# Changes to an 80-residue minibinder against a DUF721 protein

The target is a DUF721 domain-containing protein from unclassified Ignavibacteriales, possibly a single domain of it.

Target sequence: MGMFIMRKQALSIGDIIEKEENFETFRNKVKEFDVVFQFGLVFPELKQIAQAVKVVKKILYLKVENSVWRSELRLRQKSIVDRINSSIKEERIKSIKFI

Starting design: SLEELEKILLKEESSEYAKPFKEFVKKNAKKYGKSEEELEKELIELALKLFKEYGGGFPPDEKFANIMARIAIEEFEASQ

This is the structural model for those sequences.
Amino acid sequence: MGMFIMRKQALSIGDIIEKEENFETFRNKVKEFDVVFQFGLVFPELKQIAQAVKVVKKILYLKVENSVWRSELRLRQKSIVDRINSSIKEERIKSIKFI
Amino acid sequence: SLEELEKILLKEESSEYAKPFKEFVKKNAKKYGKSEEELEKELIELALKLFKEYGGGFPPDEKFANIMARIAIEEFEASQ
């Protein structure tokens, strides 16, 4: 479906492994940015306040410019994490970093 | 299909799914010495290239288009 072997030349075992690693990397990025997308669906009321930016190593990075709201959302971190993971039905994130 | 993804990525700036490109090009075009139009075109082409190479198992819907836009931005920044 996504991986093609060159018809006129044999791929080495190293080439095949690298190609599969690239697909795995891509699939992981899709899963990470799916979290960013899901934040907007789960918390539409936060659209004007917080921007989900990325996920790295199960940490969701939220940009929150208003310091009062940043402190408020920090207190709600566990609830936010739990609701996102429940929406996806997988443990995709463990914590939030506010930037 | 590739054509479906391209149509979603080329939607007008009011499209929720094109928003990552619009925000990125507005903030960064001058930094890279490009017009907003040039940078946006490069990002769309990169997203389509990545989809063609890796995205064959995914439905080209609006959610996936948003995800592809974000992946393309990340790859573009890494290549600079």
């Amino acid at each position: 479906m996504g991986m093609f072997i060159m018809r006129k030349q044999a791929l080495s075992i190293g080439d095949i492994i690298e190609k599969e690693e690239n697909f795995e990397t891509f699939r992981n990025k899709v899963k990470e940015f799916d979290v960013v997308f899901q934040f907007g669906l789960v918390f539409p009321e936060l659209k004007q306040i917080a921007q989900a930016v990325k996920v790295v190593k199960k940490i969701l990075y939220l940009k929150v410019e208003n310091s009062v709201w940043r402190s408020e959302l920090r207190l709600r971190q566990k609830s936010i994490v739990d609701r996102i993971n429940s929406s996806i039905k997988e443990e995709r994130i463990k914590s939030i970093k506010f930037i | 299909s590739l054509e479906e993804l391209e149509k979603i990525l080329l939607k007008e700036e009011s499209s929720e799914y094109a928003k990552p490109f619009k925000e990125f090009v507005k903030k960064n075009a001058k930094k890279y010495g490009k017009s907003e139009e040039e940078l946006e075109k490069e990002l769309i082409e990169l997203a389509l290239k990545l989809f063609k190479e890796y995205g064959g198992g995914f439905p080209p819907d609006e959610k996936f288009a948003n995800i592809m836009a974000r992946i393309a931005i990340e790859e573009f920044e890494a290549s600079q």

All structures and binding outcomes here came from computation, and none was measured.

## 1. E53Q+F58L+E74K

Against the starting design, E53Q+F58L+E74K was predicted to bind far more weakly, with no reliable placement on the target. The binder's loop residue F58 had packed on target F26 and V30, while E53 only grazed target F23. In helix 4, E74 had lain against target F33 and formed a salt bridge with target K29. Lysine there would face a like charge, and leucine at 58 offers less surface than a ring, so either could have contributed.

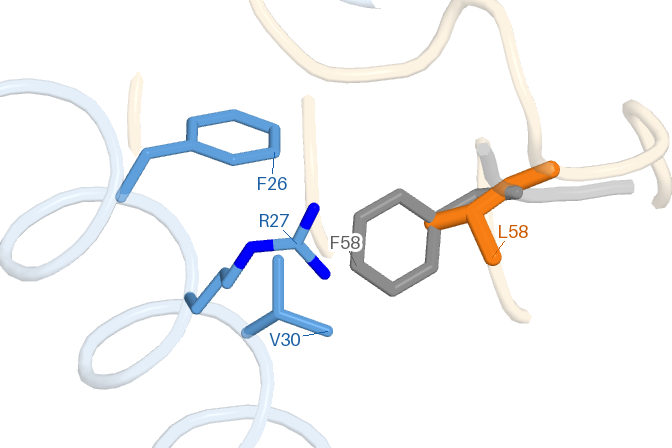
F58L by target F26, R27 and V30, overlaid on the earlier design's pose, with the old side chain gray, the new one orange and target residues blue. Here and below, any dashes link polar atoms that lie close in one sampled model; the discussion ignores those that don't recur across predictions.

## 2. Y54L+M68I+S79Q

All told, Y54L+M68I+S79Q bound more strongly in the prediction and became the best design so far. In helix 3, L54 kept the tyrosine's contacts with target N22, F23 and F26 and added target F4. I68 packed on target F26 as methionine had, and the unchanged binder F64 now joined it. Q79 brushed target G2, where serine had made no lasting contact. Compact hydrophobic side chains may have fitted better around these target rings, though no change was tested alone.

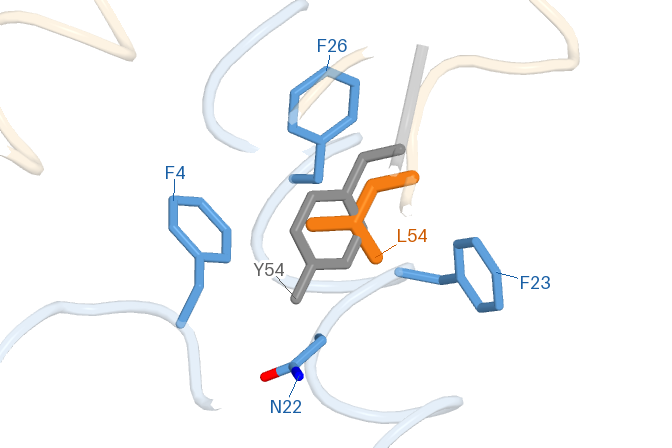
Y54L with target F4, N22, F23 and F26.

## 3. F58L+E74D+A78L

For F58L+E74D+A78L, predicted binding worsened sharply against the step 2 design, and no dependable complex emerged. The ring that met target F26 and V30 was again removed. E74 had packed on target M3 and F33 while pairing with K29; aspartate keeps the charge but may not reach as far. Leucine may also have crowded the spot where the binder's A78 rested on target G2.

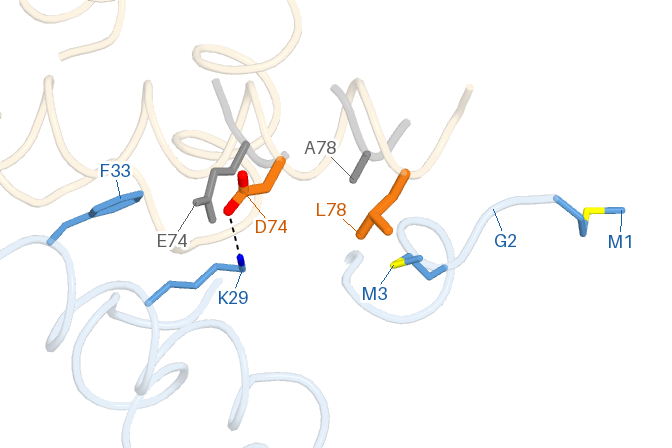
E74D and A78L with target M1, G2, M3, K29 and F33.

## 4. K49Q+I68M+E75Q

Following K49Q+I68M+E75Q, predicted binding was greatly reduced, and the binder's position became uncertain. K49 had packed on target M6, and I68 on target F26. E75 had lain along target G2, M3 and F4, hydrogen bonding to the backbone of the latter two. A carboxylate is a strong acceptor for backbone NH groups, and neutral glutamine may have been a poor substitute. Methionine at 68 had been compatible with the starting interface, making it a less obvious cause.

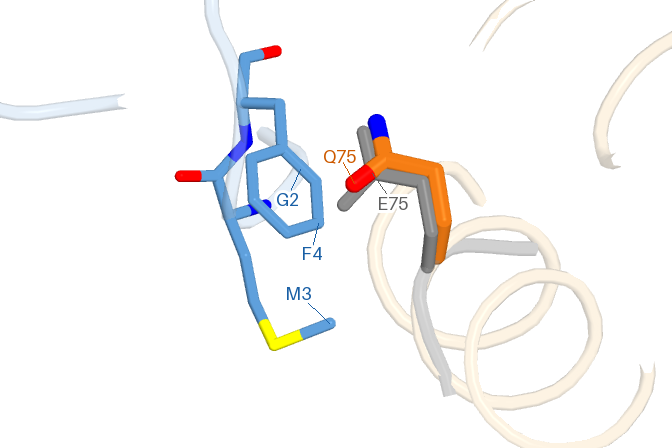
E75Q by target G2, M3 and F4, overlaid on the earlier design's pose.

## 5. K49E+I71V+E75N

Compared with the best design so far, K49E+I71V+E75N was predicted to bind much more weakly and had no credible docking arrangement. The binder's I71 had sat centrally among target F4, F26, K29, V30 and F33, where valine could leave a gap. Asparagine at 75 gave up both length and charge at the backbone contact, and K49E reversed the charge beside target M6.

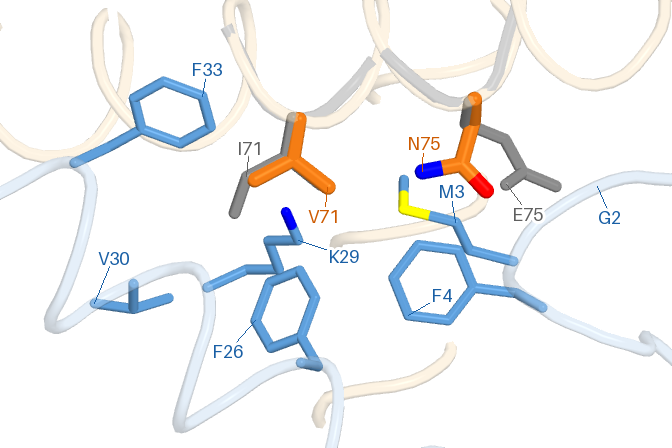
I71V and E75N by target G2, M3, F4, F26, K29, V30 and F33, overlaid on the earlier design's pose.

## 6. K63G+I67V+E75D

Overall, K63G+I67V+E75D bound far more weakly in the model, which could not settle on a complex. Glycine removed the side chain that had formed a salt bridge with target D34 and packed on F37, and it tends to destabilize helices. Valine trimmed the binder's I67, which had met target V30, F33 and D34. Aspartate at 75 kept the charge but perhaps fell short of the target backbone.

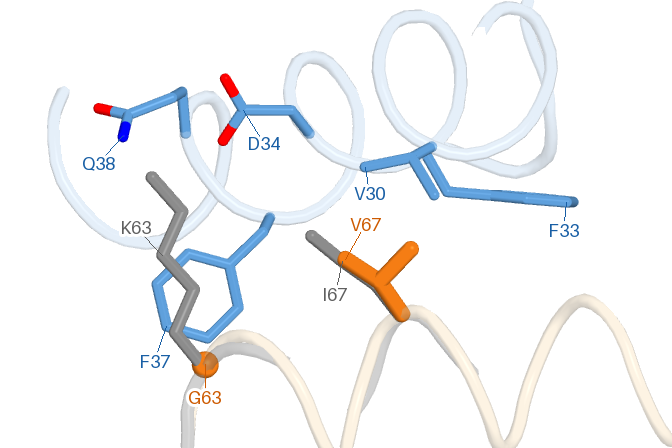
I67V and K63G by target V30, F33, D34, F37 and Q38, overlaid on the earlier design's pose.

## 7. L54I+G55N+Q79H

With L54I+G55N+Q79H, predicted binding deteriorated severely, leaving no trustworthy pose. Isoleucine branches closer to the backbone than leucine and may have fitted poorly against target F4, N22, F23 and F26. The binder's G55 and Q79 had only skimmed target F26 and G2, respectively, so their contacts explained little. The loop may instead have needed glycine's conformational freedom.

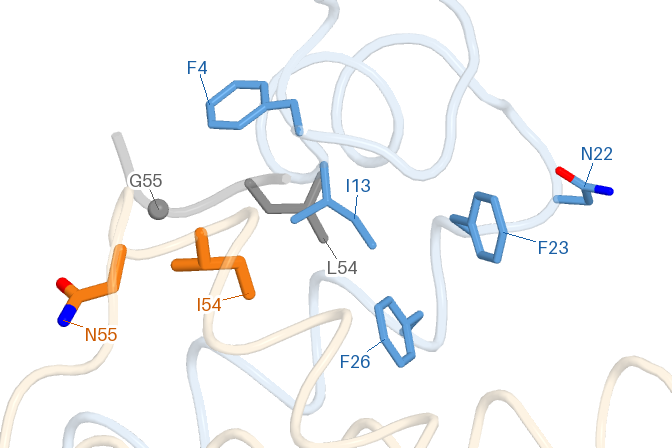
L54I and G55N with target F4, I13, N22, F23 and F26.

## 8. E53Q+I67Q+E75Y

After E53Q+I67Q+E75Y, computed binding fell steeply, and the binder could not be placed with confidence. Glutamine at 67 put a polar amide where isoleucine had covered target V30 and F33. Tyrosine at 75 replaced the carboxylate at the backbone of target M3 and F4 with a bulky ring. Both seemed likelier causes than the loss of the binder's E53, which had made only glancing contact with target M6, K19 and F23.

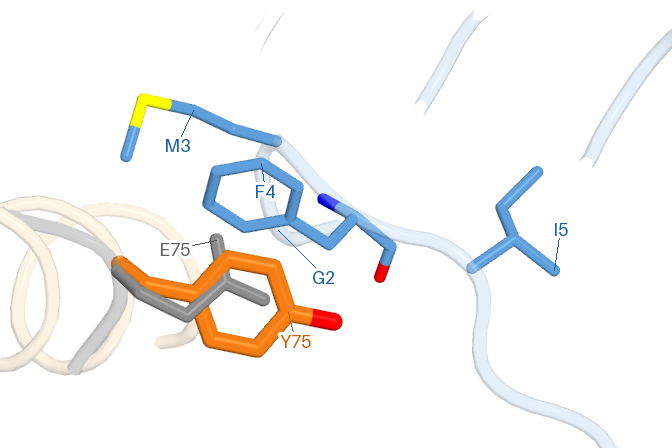
E75Y by target G2, M3, F4 and I5, overlaid on the earlier design's pose.

## 9. K49F+L54K+K63L

Relative to the best design so far, K49F+L54K+K63L was expected to bind far more weakly, with its placement unresolved. Lysine at 54 brought a charge to the largely aromatic patch of target F4, F23 and F26. Leucine at 63 might still have packed on target F37 but could not pair with D34. Any benefit from a ring at 49 beside target M6 could not be seen.

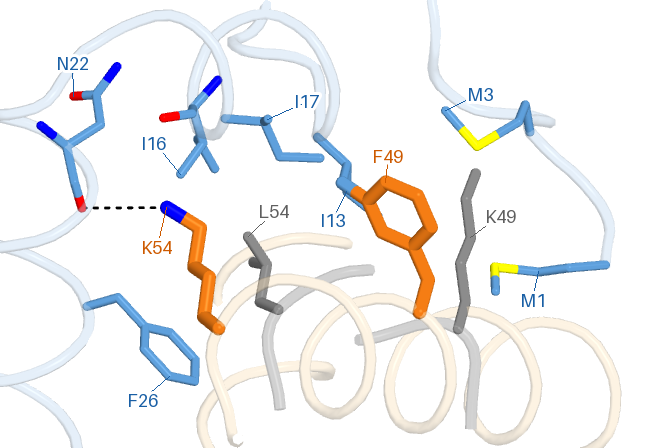
L54K and K49F with target M1, M3, I13, I16, I17, N22 and F26.

## 10. K49F+E53K+E75F

On the whole, K49F+E53K+E75F bound much more weakly in the prediction and yielded no convincing complex. A phenylalanine side chain at 75 cannot make the glutamate's hydrogen bonds to target M3 and F4. E53K placed a positive charge near target K19, and K49F added bulk at target M6. Extra hydrophobic surface apparently did not compensate for what was lost.

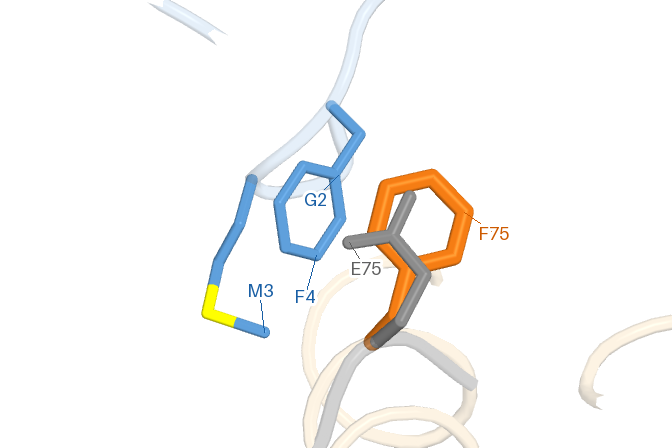
E75F by target G2, M3 and F4, overlaid on the earlier design's pose.

## 11. L54M+N66L+A78M

In the case of L54M+N66L+A78M, modelled binding worsened greatly, and the docking became unreliable. The binder's N66 had packed on target F37, A78 on G2, and L54 on F4, N22, F23 and F26. All the replacements were hydrophobic, so the old contacts offered no clear explanation. Crowding at 78 or a looser fit from flexible methionine at 54 was possible.

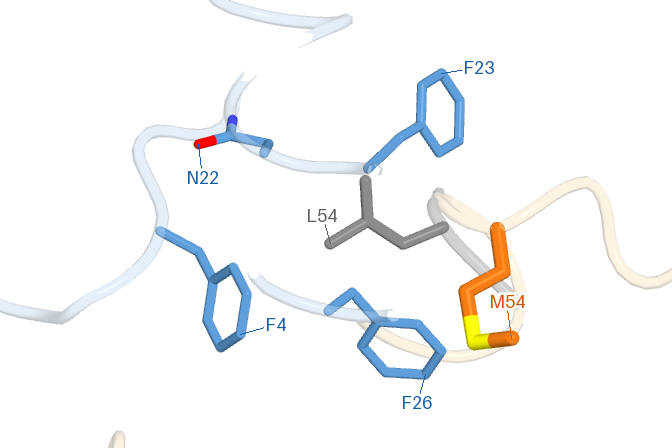
L54M by target F4, N22, F23 and F26, overlaid on the earlier design's pose.

## 12. E23A+K49L+E74Q

Following E23A+K49L+E74Q, predicted binding was much reduced, with no well-defined pose. Glutamine at 74 kept roughly the shape that had packed on target M3 and F33 but lost the charge that paired with K29. This suggested that the salt bridge mattered. However, the binder's E23, in helix 2, also lost the side chain that grazed target Q51, and leucine replaced K49 at target M6.

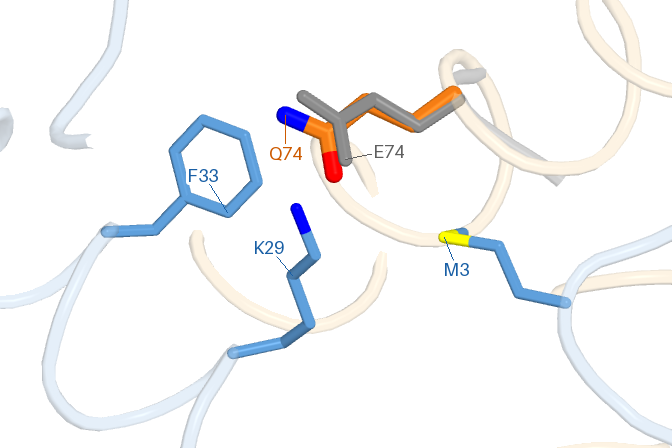
E74Q by target M3, K29 and F33, overlaid on the earlier design's pose.

## 13. L54N+I71S+A78K

Set against the best design so far, L54N+I71S+A78K was predicted to bind far more weakly and found no secure position. The binder's L54 and I71 had both packed on target F4 and F26, with I71 also reaching V30 and F33. Small polar replacements probably left this hydrophobic surface poorly covered. Lysine at 78 added length and charge where alanine had met target G2.

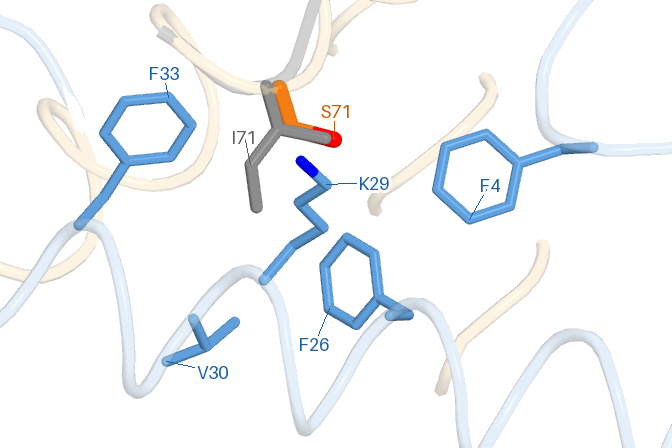
I71S by target F4, F26, K29, V30 and F33, overlaid on the earlier design's pose.

## 14. L54V+I71L+E74D

Taken together, L54V+I71L+E74D gave much weaker computed binding and an uncertain complex. Each change preserved chemical character while altering shape. Valine shortened the reach toward target F23 and F26, leucine moved the branch point among target F26, V30 and F33, and aspartate pulled back the charge facing target K29. The result suggested that geometry mattered as well as residue class.

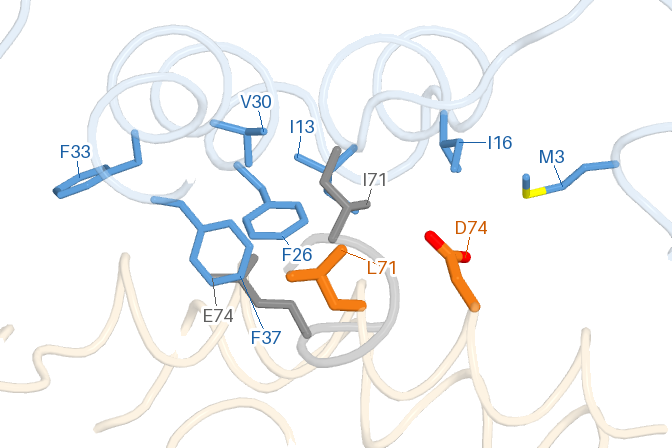
I71L and E74D with target M3, I13, I16, F26, V30, F33 and F37.

## 15. E53D+I71L+E75L

For E53D+I71L+E75L, predicted binding declined drastically, and no pose could be trusted. Leucine at 75 had no side-chain acceptor for the backbone of target M3 and F4, while E53D shortened a residue with only marginal contacts. Leucine again replaced the binder's central I71, but both times it accompanied the loss of an interface glutamate, so its own cost remained unknown.

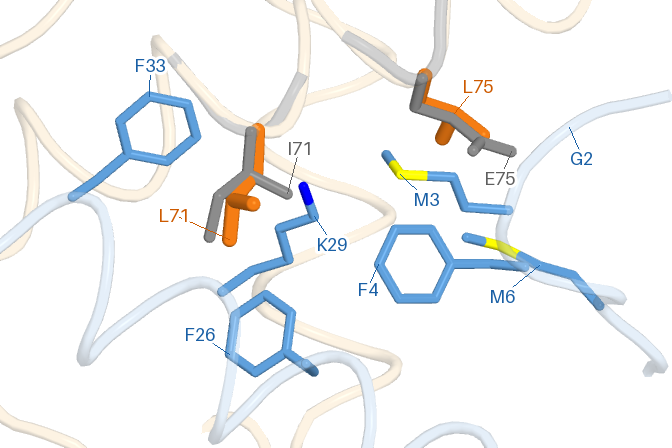
I71L and E75L by target G2, M3, F4, M6, F26, K29 and F33, overlaid on the earlier design's pose.

## 16. E23W+F58N+R70Y

After E23W+F58N+R70Y, modelled binding dropped a long way, and the binder's placement was doubtful. Asparagine at 58 removed the ring from target F26 and V30. The binder's R70 had packed on target F33 and V36, and a rigid tyrosine may not have followed the same path. Tryptophan at 23 added considerable bulk near target Q51.

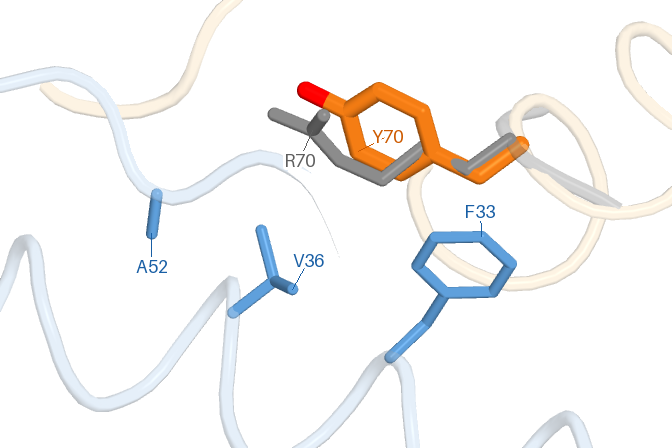
R70Y by target F33, V36 and A52, overlaid on the earlier design's pose.

## 17. K49L+L54K+I67L

Versus the best design so far, K49L+L54K+I67L was predicted to bind much more weakly, without a dependable binding mode. As in step 9, lysine at 54 brought charge to target F4, F23 and F26, this time with the binder's K63 retained. The leucines at 49 and 67 may also have disturbed packing on target M6 and on target V30 and F33, respectively.

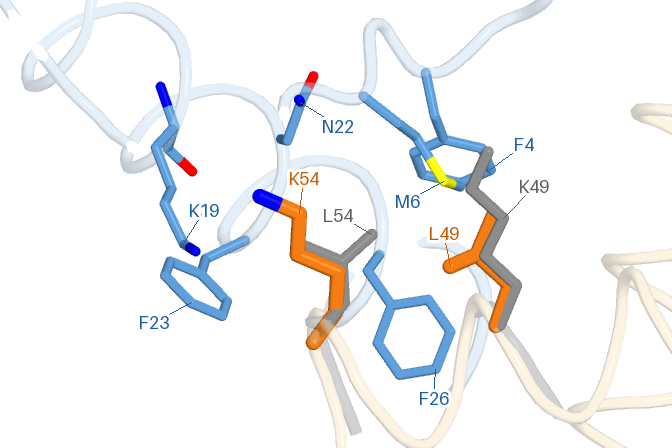
L54K and K49L by target F4, M6, K19, N22, F23 and F26, overlaid on the earlier design's pose.

## 18. E13D+F58Y+K63R

All told, E13D+F58Y+K63R was predicted to bind more strongly than the step 2 design and replaced it. Y58 packed on target F26 and V30 as phenylalanine had. R63 retained the salt bridge with target D34 and the packing on F37, while the binder's loop position 13 made no persistent contact before or after. Arginine's flat, charged end can suit both an acid and a ring, but the unchanged contact partners did not explain the gain or single out its source.

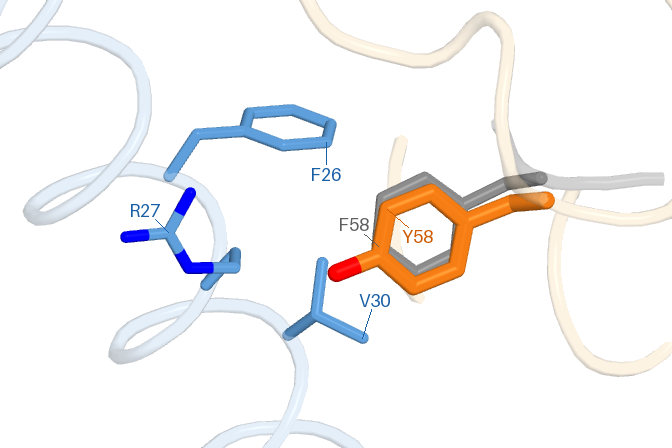
F58Y with target F26, R27 and V30.

## The best design and what the target wants

The best design overall carried Y54L+M68I+S79Q from step 2 and E13D+F58Y+K63R from step 18. It had a confidently modelled interface and was predicted to bind better than the start.

Final design: SLEELEKILLKEDSSEYAKPFKEFVKKNAKKYGKSEEELEKELIELALKLFKELGGGYPPDERFANIIARIAIEEFEAQQ

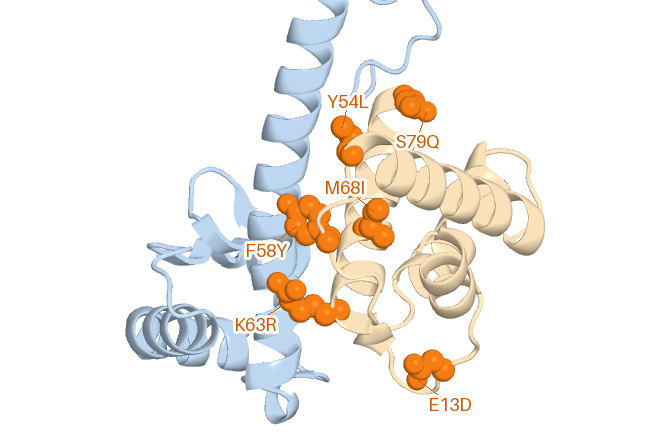
The final complex, with the target pale blue, the binder pale orange and side chains that differ from the start as orange spheres.

The predictions favored close hydrophobic packing along target F23, F26, V30 and F33, extending to F4. The binder supplied it through L54, F64, I67, I68, I71 and an aromatic ring at 58, with L50 covering target F4 and M6. Around this core, they favored a long basic residue at 63 for target D34 and F37, glutamate at 74 for target K29, and glutamate at 75 for the backbone of target M3 and F4. The best design also kept binder K49 on target M6, N66 on F37, R70 on F33 and V36, and a small alanine at 78 against G2.

Because changes always came in groups, these preferences are inferences. With that limit, the predictions argued against charged or small polar residues in the core, losing the ring at 58 or the charge at 63, shortening or replacing either glutamate, and adding bulk at 78. They also favored caution with similar-looking aliphatic swaps at 54, 67 and 71, where the target appeared to want a particular shape.